Side chains at the interface of a minibinder

The target is a putative aliphatic sulfonates-binding protein. The site spans a largely nonpolar helix near its amino terminus and a patch of helices, strands and loops that mixes hydrophobic and charged residues.

Target sequence: MKRRQFLALSAAAAGLAGASSLALAREANRSLKEIRIGYQKTGVLVIARQQATLEKYFNDKGVQIKWIEFTSGPPMLEAMSVGSVDFGAVGDSPPVFAQAANANIVYVAGQRISNGQGILVPHDSTIQSVAGLKGKRVGFTKGSSAHNIVVQALEKAGLAYEDITPIYLTPPDAGPAFANGSIDAWAVWDPYFAIGEKKQNGRILINAHEVTKTNSFFIANKDFAREQPVILADVIRKLAEAAEWAEANRSSVATSLAGVTGVPLDIQTVAADRASFLIGPITDDIIETQQGVADRFHKLGLIPKPVAIRDIVWKPPQS

Starting binder, a helical chain of 65 residues: MEKLKFKTHQEVIDFSFAFFRKLMKESKEGEFVEISDLYMKYYPAMLEPSEENFKILEDFLNEVL

Computed backbone of the complex, before any changes:
Amino acid sequence: MKRRQFLALSAAAAGLAGASSLALAREANRSLKEIRIGYQKTGVLVIARQQATLEKYFNDKGVQIKWIEFTSGPPMLEAMSVGSVDFGAVGDSPPVFAQAANANIVYVAGQRISNGQGILVPHDSTIQSVAGLKGKRVGFTKGSSAHNIVVQALEKAGLAYEDITPIYLTPPDAGPAFANGSIDAWAVWDPYFAIGEKKQNGRILINAHEVTKTNSFFIANKDFAREQPVILADVIRKLAEAAEWAEANRSSVATSLAGVTGVPLDIQTVAADRASFLIGPITDDIIETQQGVADRFHKLGLIPKPVAIRDIVWKPPQS
Amino acid sequence: MEKLKFKTHQEVIDFSFAFFRKLMKESKEGEFVEISDLYMKYYPAMLEPSEENFKILEDFLNEVL
């Protein structure tokens, strides 16, 4: 792949200024025969994919569902911005950074606050509170929901961000670092949160629910949302049905995610039991919470300009 | 092709986002996992202007372009 990436990179540099506007024009005129959904191996989209929830509804209407796998939210949002993905799910922090980078996206629905995130310390650690993180190495993924939880936890404890040493790691890298003592605390989400707790001798220092409201989001390409508002509303409605099933069938969700991810069933059972699957509209409370996330990242210099979350909230068609 | 030079941190960050956006626009669906891994390698540097991050992004773009 490196050779193909280098060839694509060389072509991209040569064409960056000239080809972009023509490509966007062609994409806007595309006849809708498919909906391209960016998904990760977690959450309601895995369940909807396995149950063919959207296919059962849309195939009769001549619209096919195309599932495109991503390993994380930020690159999915970049693919969405350029019109390669129409719709997808993501945590709270990635869309803030994408908006600051002028991505062509809108918020279309939200998910309820989950108990599946927090800050772990080793079970035998002397750290007993967030205040005890002063002077400690705290591992988390930069620009993630865990980053936001660390910032807000420190603020509530009267600490500045500079009172800790941030160690920016993805969860696969942070797990070993936590296990070997290279970081003193680990802010992370499920299933890694449950793995650290149940398999790596961690204990919960603070759950994210004790710190702040956390949301996750369904995001759409802005042009798709503007041009296909009824189809988008139907996608959200059918996914809400799958979400209601997931709420009632958490053991089946755990089995499905264990199979897809290879994470042990006992871990995925813990994660599924504390997850929130229900899908709802972008309320004023959710916008205010998300605006707080954006403002904190701007204050810390993590985004170069302030953003107004409300500017990119989709208004569904009235039924 | 001449070496890319950037005058500001924001310029190299903006170019890096545009670069990955074009790469994703032109890529086949089976390539998004690998492109995602490459993106996440440089994503921390794209999120924060600094002299170190400027050098990381500029060196990357010049190595591959």

Every complex described here is a model, and every outcome is a prediction drawn from it, not a measurement. Each design adds one mutation to the reference, the best binder so far.

Problem. Binder Tyr43, in the second helix, rests against target Pro74. What happens with leucine in place of Tyr43?

Solution. The design ranks far worse, and no reliable bound arrangement emerges. Aromatic rings stack well on proline, so leucine probably lacks the flat face this spot needs. Tyr43 stays.

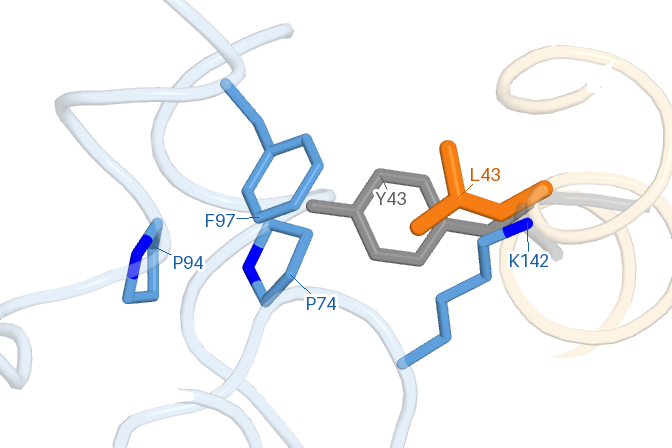
Leucine (orange) in place of Tyr43 (gray), with target Pro74, Pro94, Phe97 and Lys142 in blue. Dashes in these pictures mark polar contacts in a single prediction; the text goes by what most predictions agree on, which may be fewer bonds.

Problem. In the binder's first helix, Phe17 touches target Glu78 and Ala101. How does methionine in place of Phe17 fare?

Solution. The ranking hardly moves, so the reference stands. Methionine touches Glu78 but not Ala101, and binder Arg21 fits less closely against Glu78. The ring itself appears dispensable.

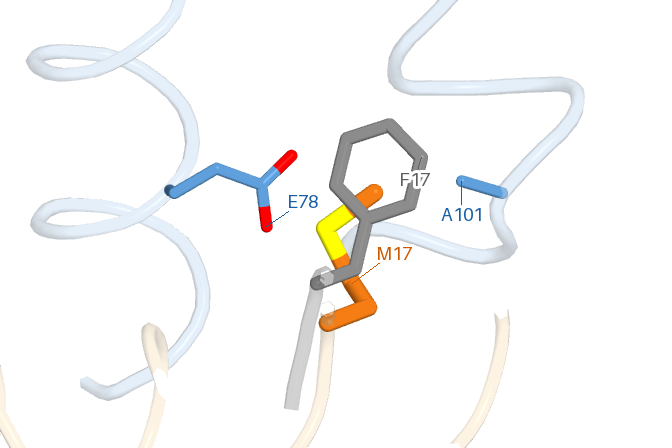
Methionine in place of Phe17, with target Glu78 and Ala101.

Problem. Binder Phe32, in the second helix, lies against target Ile68, Phe70 and Ala79. What follows from glutamate in place of Phe32?

Solution. The mutation is computed to be highly unfavorable and is dropped. The binder can no longer be placed with confidence, plausibly because a charge is costly to bury among nonpolar side chains.

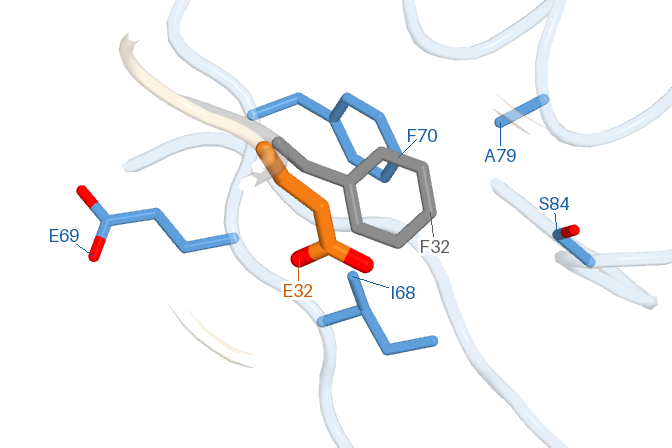
Glutamate in place of Phe32, overlaid on the earlier pose, with target Ile68, Phe70 and Ala79.

Problem. Leu38, in the binder's second helix, has no consistent contact with the target. Does asparagine in place of Leu38 matter?

Solution. The design ranks about level with the reference and is not adopted. Asparagine finds no steady partner either. Elsewhere, binder Met40 gains target Ser72 while binder Phe15 loses target Leu16, changes that may offset each other.

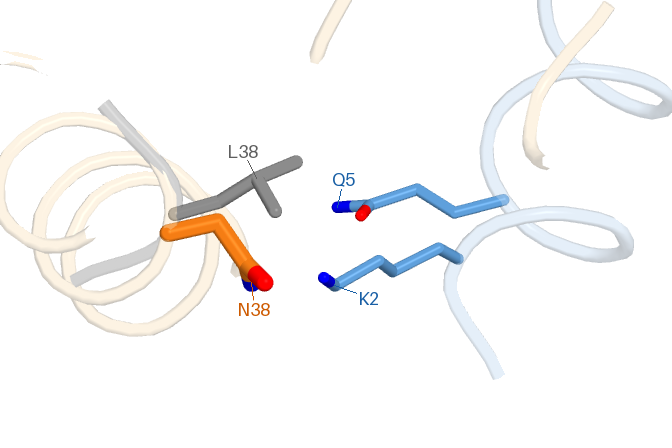
Asparagine in place of Leu38, with target Lys2 and Gln5.

Problem. Binder Ile13, in the first helix, also lacks a steady target contact. What does valine in place of Ile13 do?

Solution. It ranks better, and Val13 enters the reference. Valine makes no lasting contact, and binder Val64 loses its touch on target Phe6. The contacts do not explain the gain.

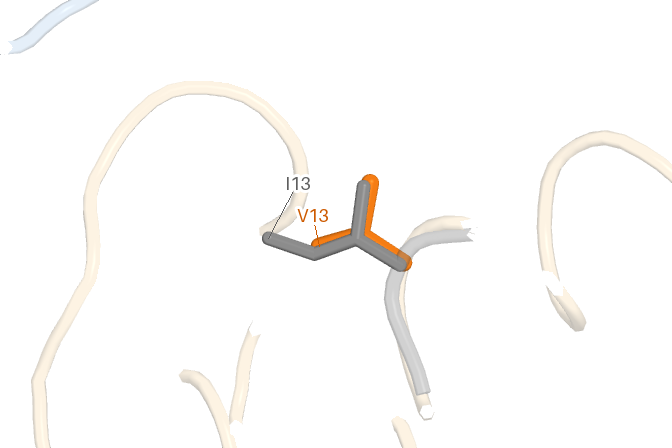
Valine in place of Ile13, with no target residue near enough to draw.

Problem. From a binder loop, Glu48 forms a salt bridge with target Lys142 and touches Leu302. How does arginine in place of Glu48 compare?

Solution. The modelled interaction gets much weaker, so Glu48 stays. Arginine only grazes target Lys142, Tyr168 and Leu302. Trading an attraction for like charges probably outweighs the contacts gained elsewhere, binder Lys22 with target Ala13 and binder Val64 with target Phe6.

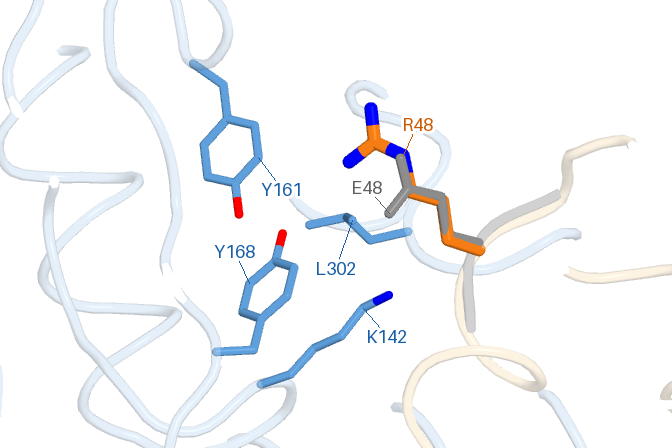
Arginine in place of Glu48, with target Lys142, Tyr168 and Leu302.

Problem. Binder Asp37, in the second helix, just brushes target Thr71. What comes of lysine in place of Asp37?

Solution. By the score, the design is far inferior and is set aside. It has no dependable bound position. So faint an original contact hardly explains this, though the charge reversal or added length may be responsible.

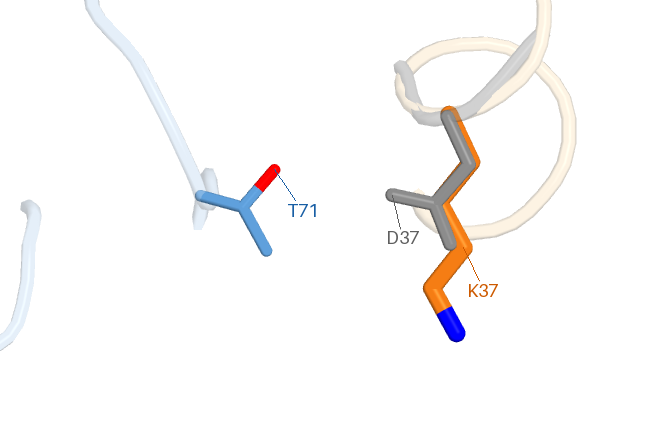
Lysine in place of Asp37, overlaid on the earlier pose, with target Thr71.

Problem. In the current reference, binder Phe32 contacts target Ile68 and Phe70. What about valine in place of Phe32?

Solution. The design ranks worse, and Phe32 remains. Valine reaches both partners, but binder Glu29 loses contact with Ile68. Being nonpolar likely makes valine less harmful than glutamate, while its small size covers the patch less fully than a ring.

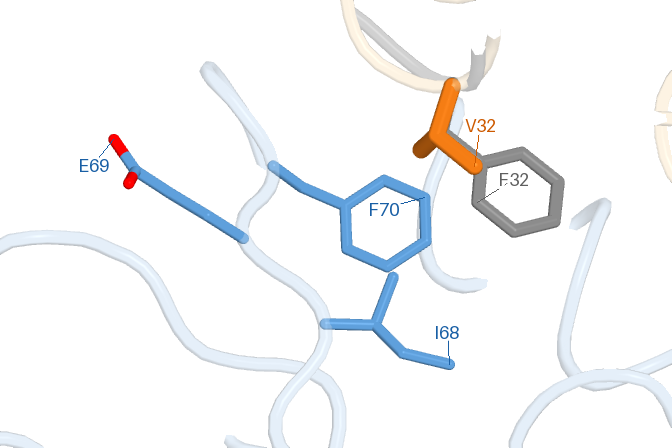
Valine in place of Phe32, with target Ile68, Glu69 and Phe70.

Problem. Early in the second helix, binder Glu29 leans on target Ile68. What is the effect of tyrosine in place of Glu29?

Solution. It is computed to be strongly unfavorable and is not kept. Tyrosine hydrogen-bonds to target Glu34 and touches target Arg36, Lys66 and Ile68, but the binder shifts position. Accommodating the ring may compromise the wider fit, and losing a negative charge near basic residues may add to the cost.

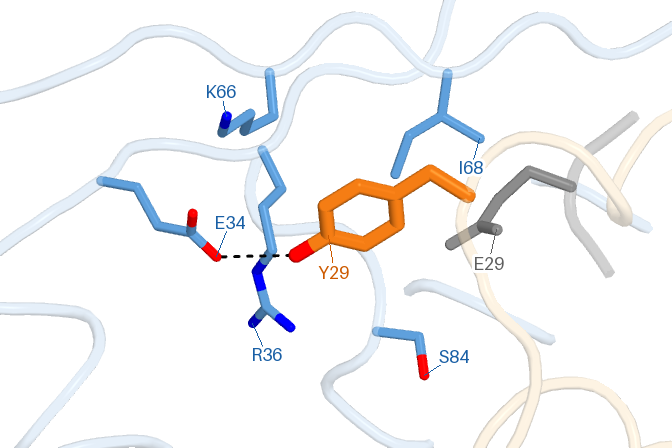
Tyrosine in place of Glu29, with target Glu34, Arg36, Lys66 and Ile68.

Problem. Binder Arg21, in the first helix, forms a salt bridge with target Glu78, hydrogen-bonds to the Ala101 backbone and touches Val82 and Ala103. How does tyrosine in place of Arg21 perform?

Solution. It ranks far worse, leaving the reference unchanged. No trustworthy complex is obtained, presumably because tyrosine cannot match arginine's combination of positive charge, reach and hydrogen-bond donors.

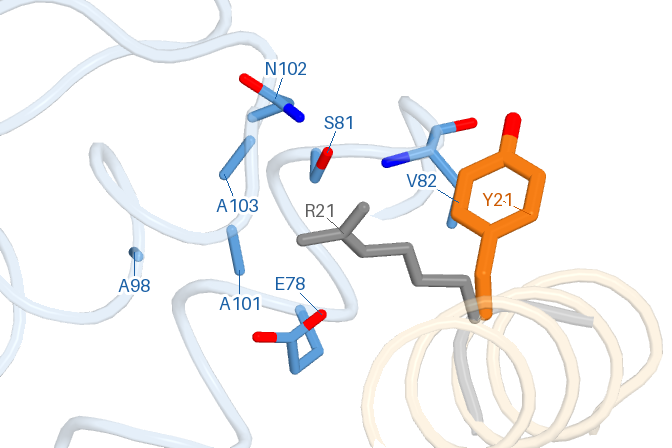
Tyrosine in place of Arg21, overlaid on the earlier pose, with target Glu78, Val82, Ala101 and Ala103.

Problem. Binder Glu48 pairs with target Lys142 and lies against Leu302. What results from tryptophan in place of Glu48?

Solution. The modelled interaction gets weaker, and glutamate is retained. Tryptophan touches both residues but makes no salt bridge. Lys142 also loses its hydrogen bond to the backbone of binder Pro44 and its contact with binder Leu47. Charge seems decisive here, since the neutral residue falls between glutamate and arginine.

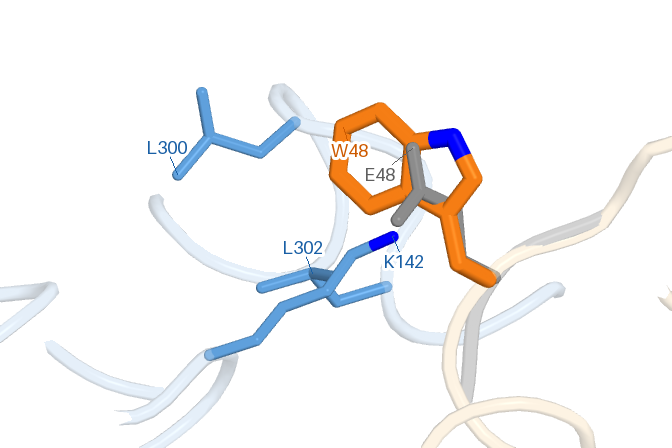
Tryptophan in place of Glu48, with target Lys142, Leu300 and Leu302.

Problem. Binder Met24, in the first helix, sits against target Pro75, Glu78 and Ala79, and its backbone hydrogen-bonds to Ser84. Where does phenylalanine in place of Met24 rank?

Solution. The design is superior by the score, so Phe24 joins Val13 in the reference. The same contacts persist, while binder Phe19 gains target Phe6 and Ser10, and binder Lys22 gains target Ala13. The rigid ring may fill the space better and help seat the helix.

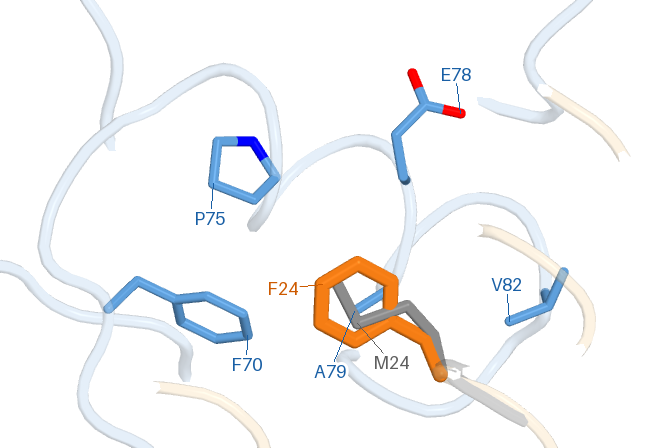
Phenylalanine in place of Met24, with target Phe70, Pro75, Glu78 and Ala79.

Problem. Late in the first helix, binder Glu26 touches target Ala13. What does isoleucine in place of Glu26 bring?

Solution. The ranking is essentially unchanged, and Glu26 stays. Isoleucine meets target Leu9 and Ala12 instead, while binder Phe19 loses target Phe6. One nonpolar contact seems to be traded for another.

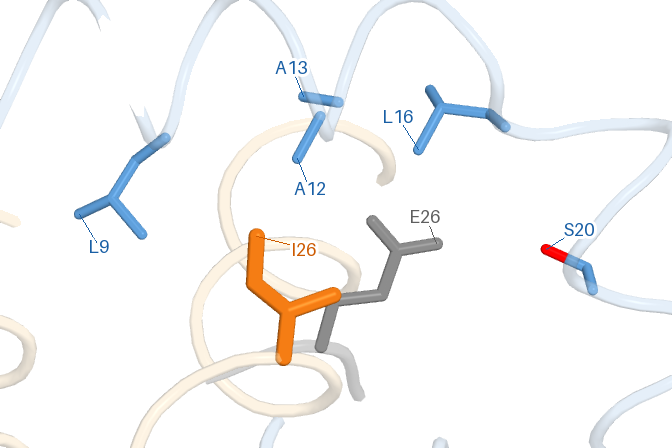
Isoleucine in place of Glu26, with target Leu9, Ala12 and Ala13.

Problem. Binder Phe17 still contacts target Glu78 and Ala101. How does isoleucine in place of Phe17 fare?

Solution. The modelled interaction gets stronger, and this design becomes the reference. Ile17 touches target Phe97, as binder Tyr43 now does. Binder Glu34 leaves target Met1 and hydrogen-bonds to Gln5, and binder Met40 reaches target Ser72. Close packing is lost between binder Phe19 and target Phe6, and between binder Pro44 and target Lys142. Since methionine made little difference in an earlier reference, isoleucine's compact, branched shape may matter more than removal of the ring.

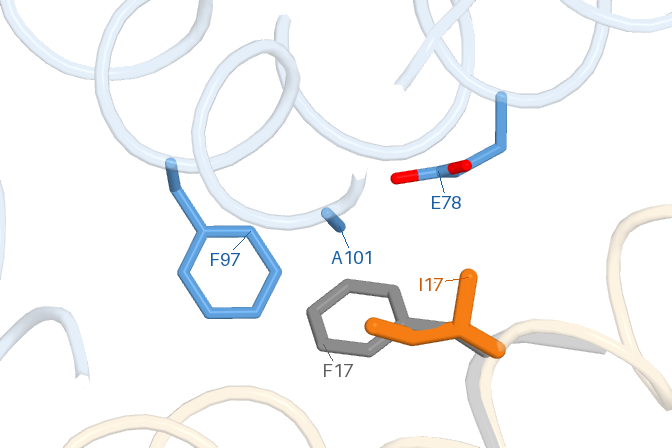
Isoleucine in place of Phe17, with target Glu78, Phe97 and Ala101.

The best design overall carries Val13, Ile17 and Phe24. It ranks far better than the start, and its interface is predicted with confidence.

Final sequence: MEKLKFKTHQEVVDFSIAFFRKLFKESKEGEFVEISDLYMKYYPAMLEPSEENFKILEDFLNEVL

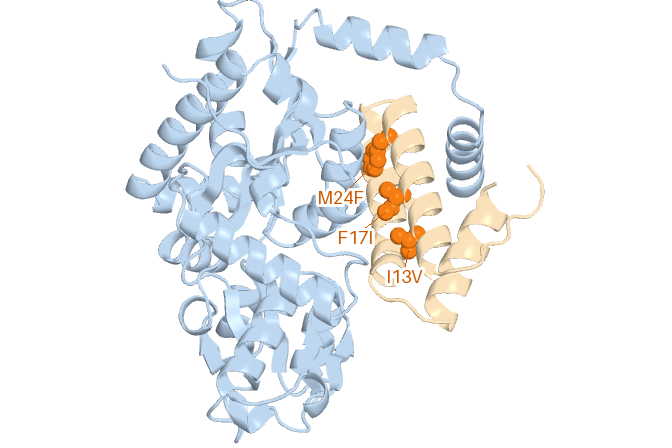
The final complex, with the target pale blue, the binder pale orange and the side chains that differ from the start as orange spheres.

For this target, the predictions favor aromatic binder residues on the nonpolar surfaces: Phe24 against target Phe70, Pro75 and Ala79, Phe32 against target Ile68 and Phe70, and Tyr43 against target Pro74 and Phe97. They prefer branched isoleucine at binder position 17 and, for unclear reasons, valine at 13. Complementary charges also appear to carry the interface, with binder Arg21 facing target Glu78 and binder Glu48 facing target Lys142. Binder Glu29 and Asp37 are worth keeping too: in the final model they form a salt bridge with target Lys66 and a hydrogen bond with target Thr71, respectively.

Binder positions 26 and 38 tolerate the mutations tried. The predictions argue against smaller aliphatic side chains at 32 or 43, an acid at 32, reversed charges at 37 or 48, and bulky rings at 21, 29 or 48.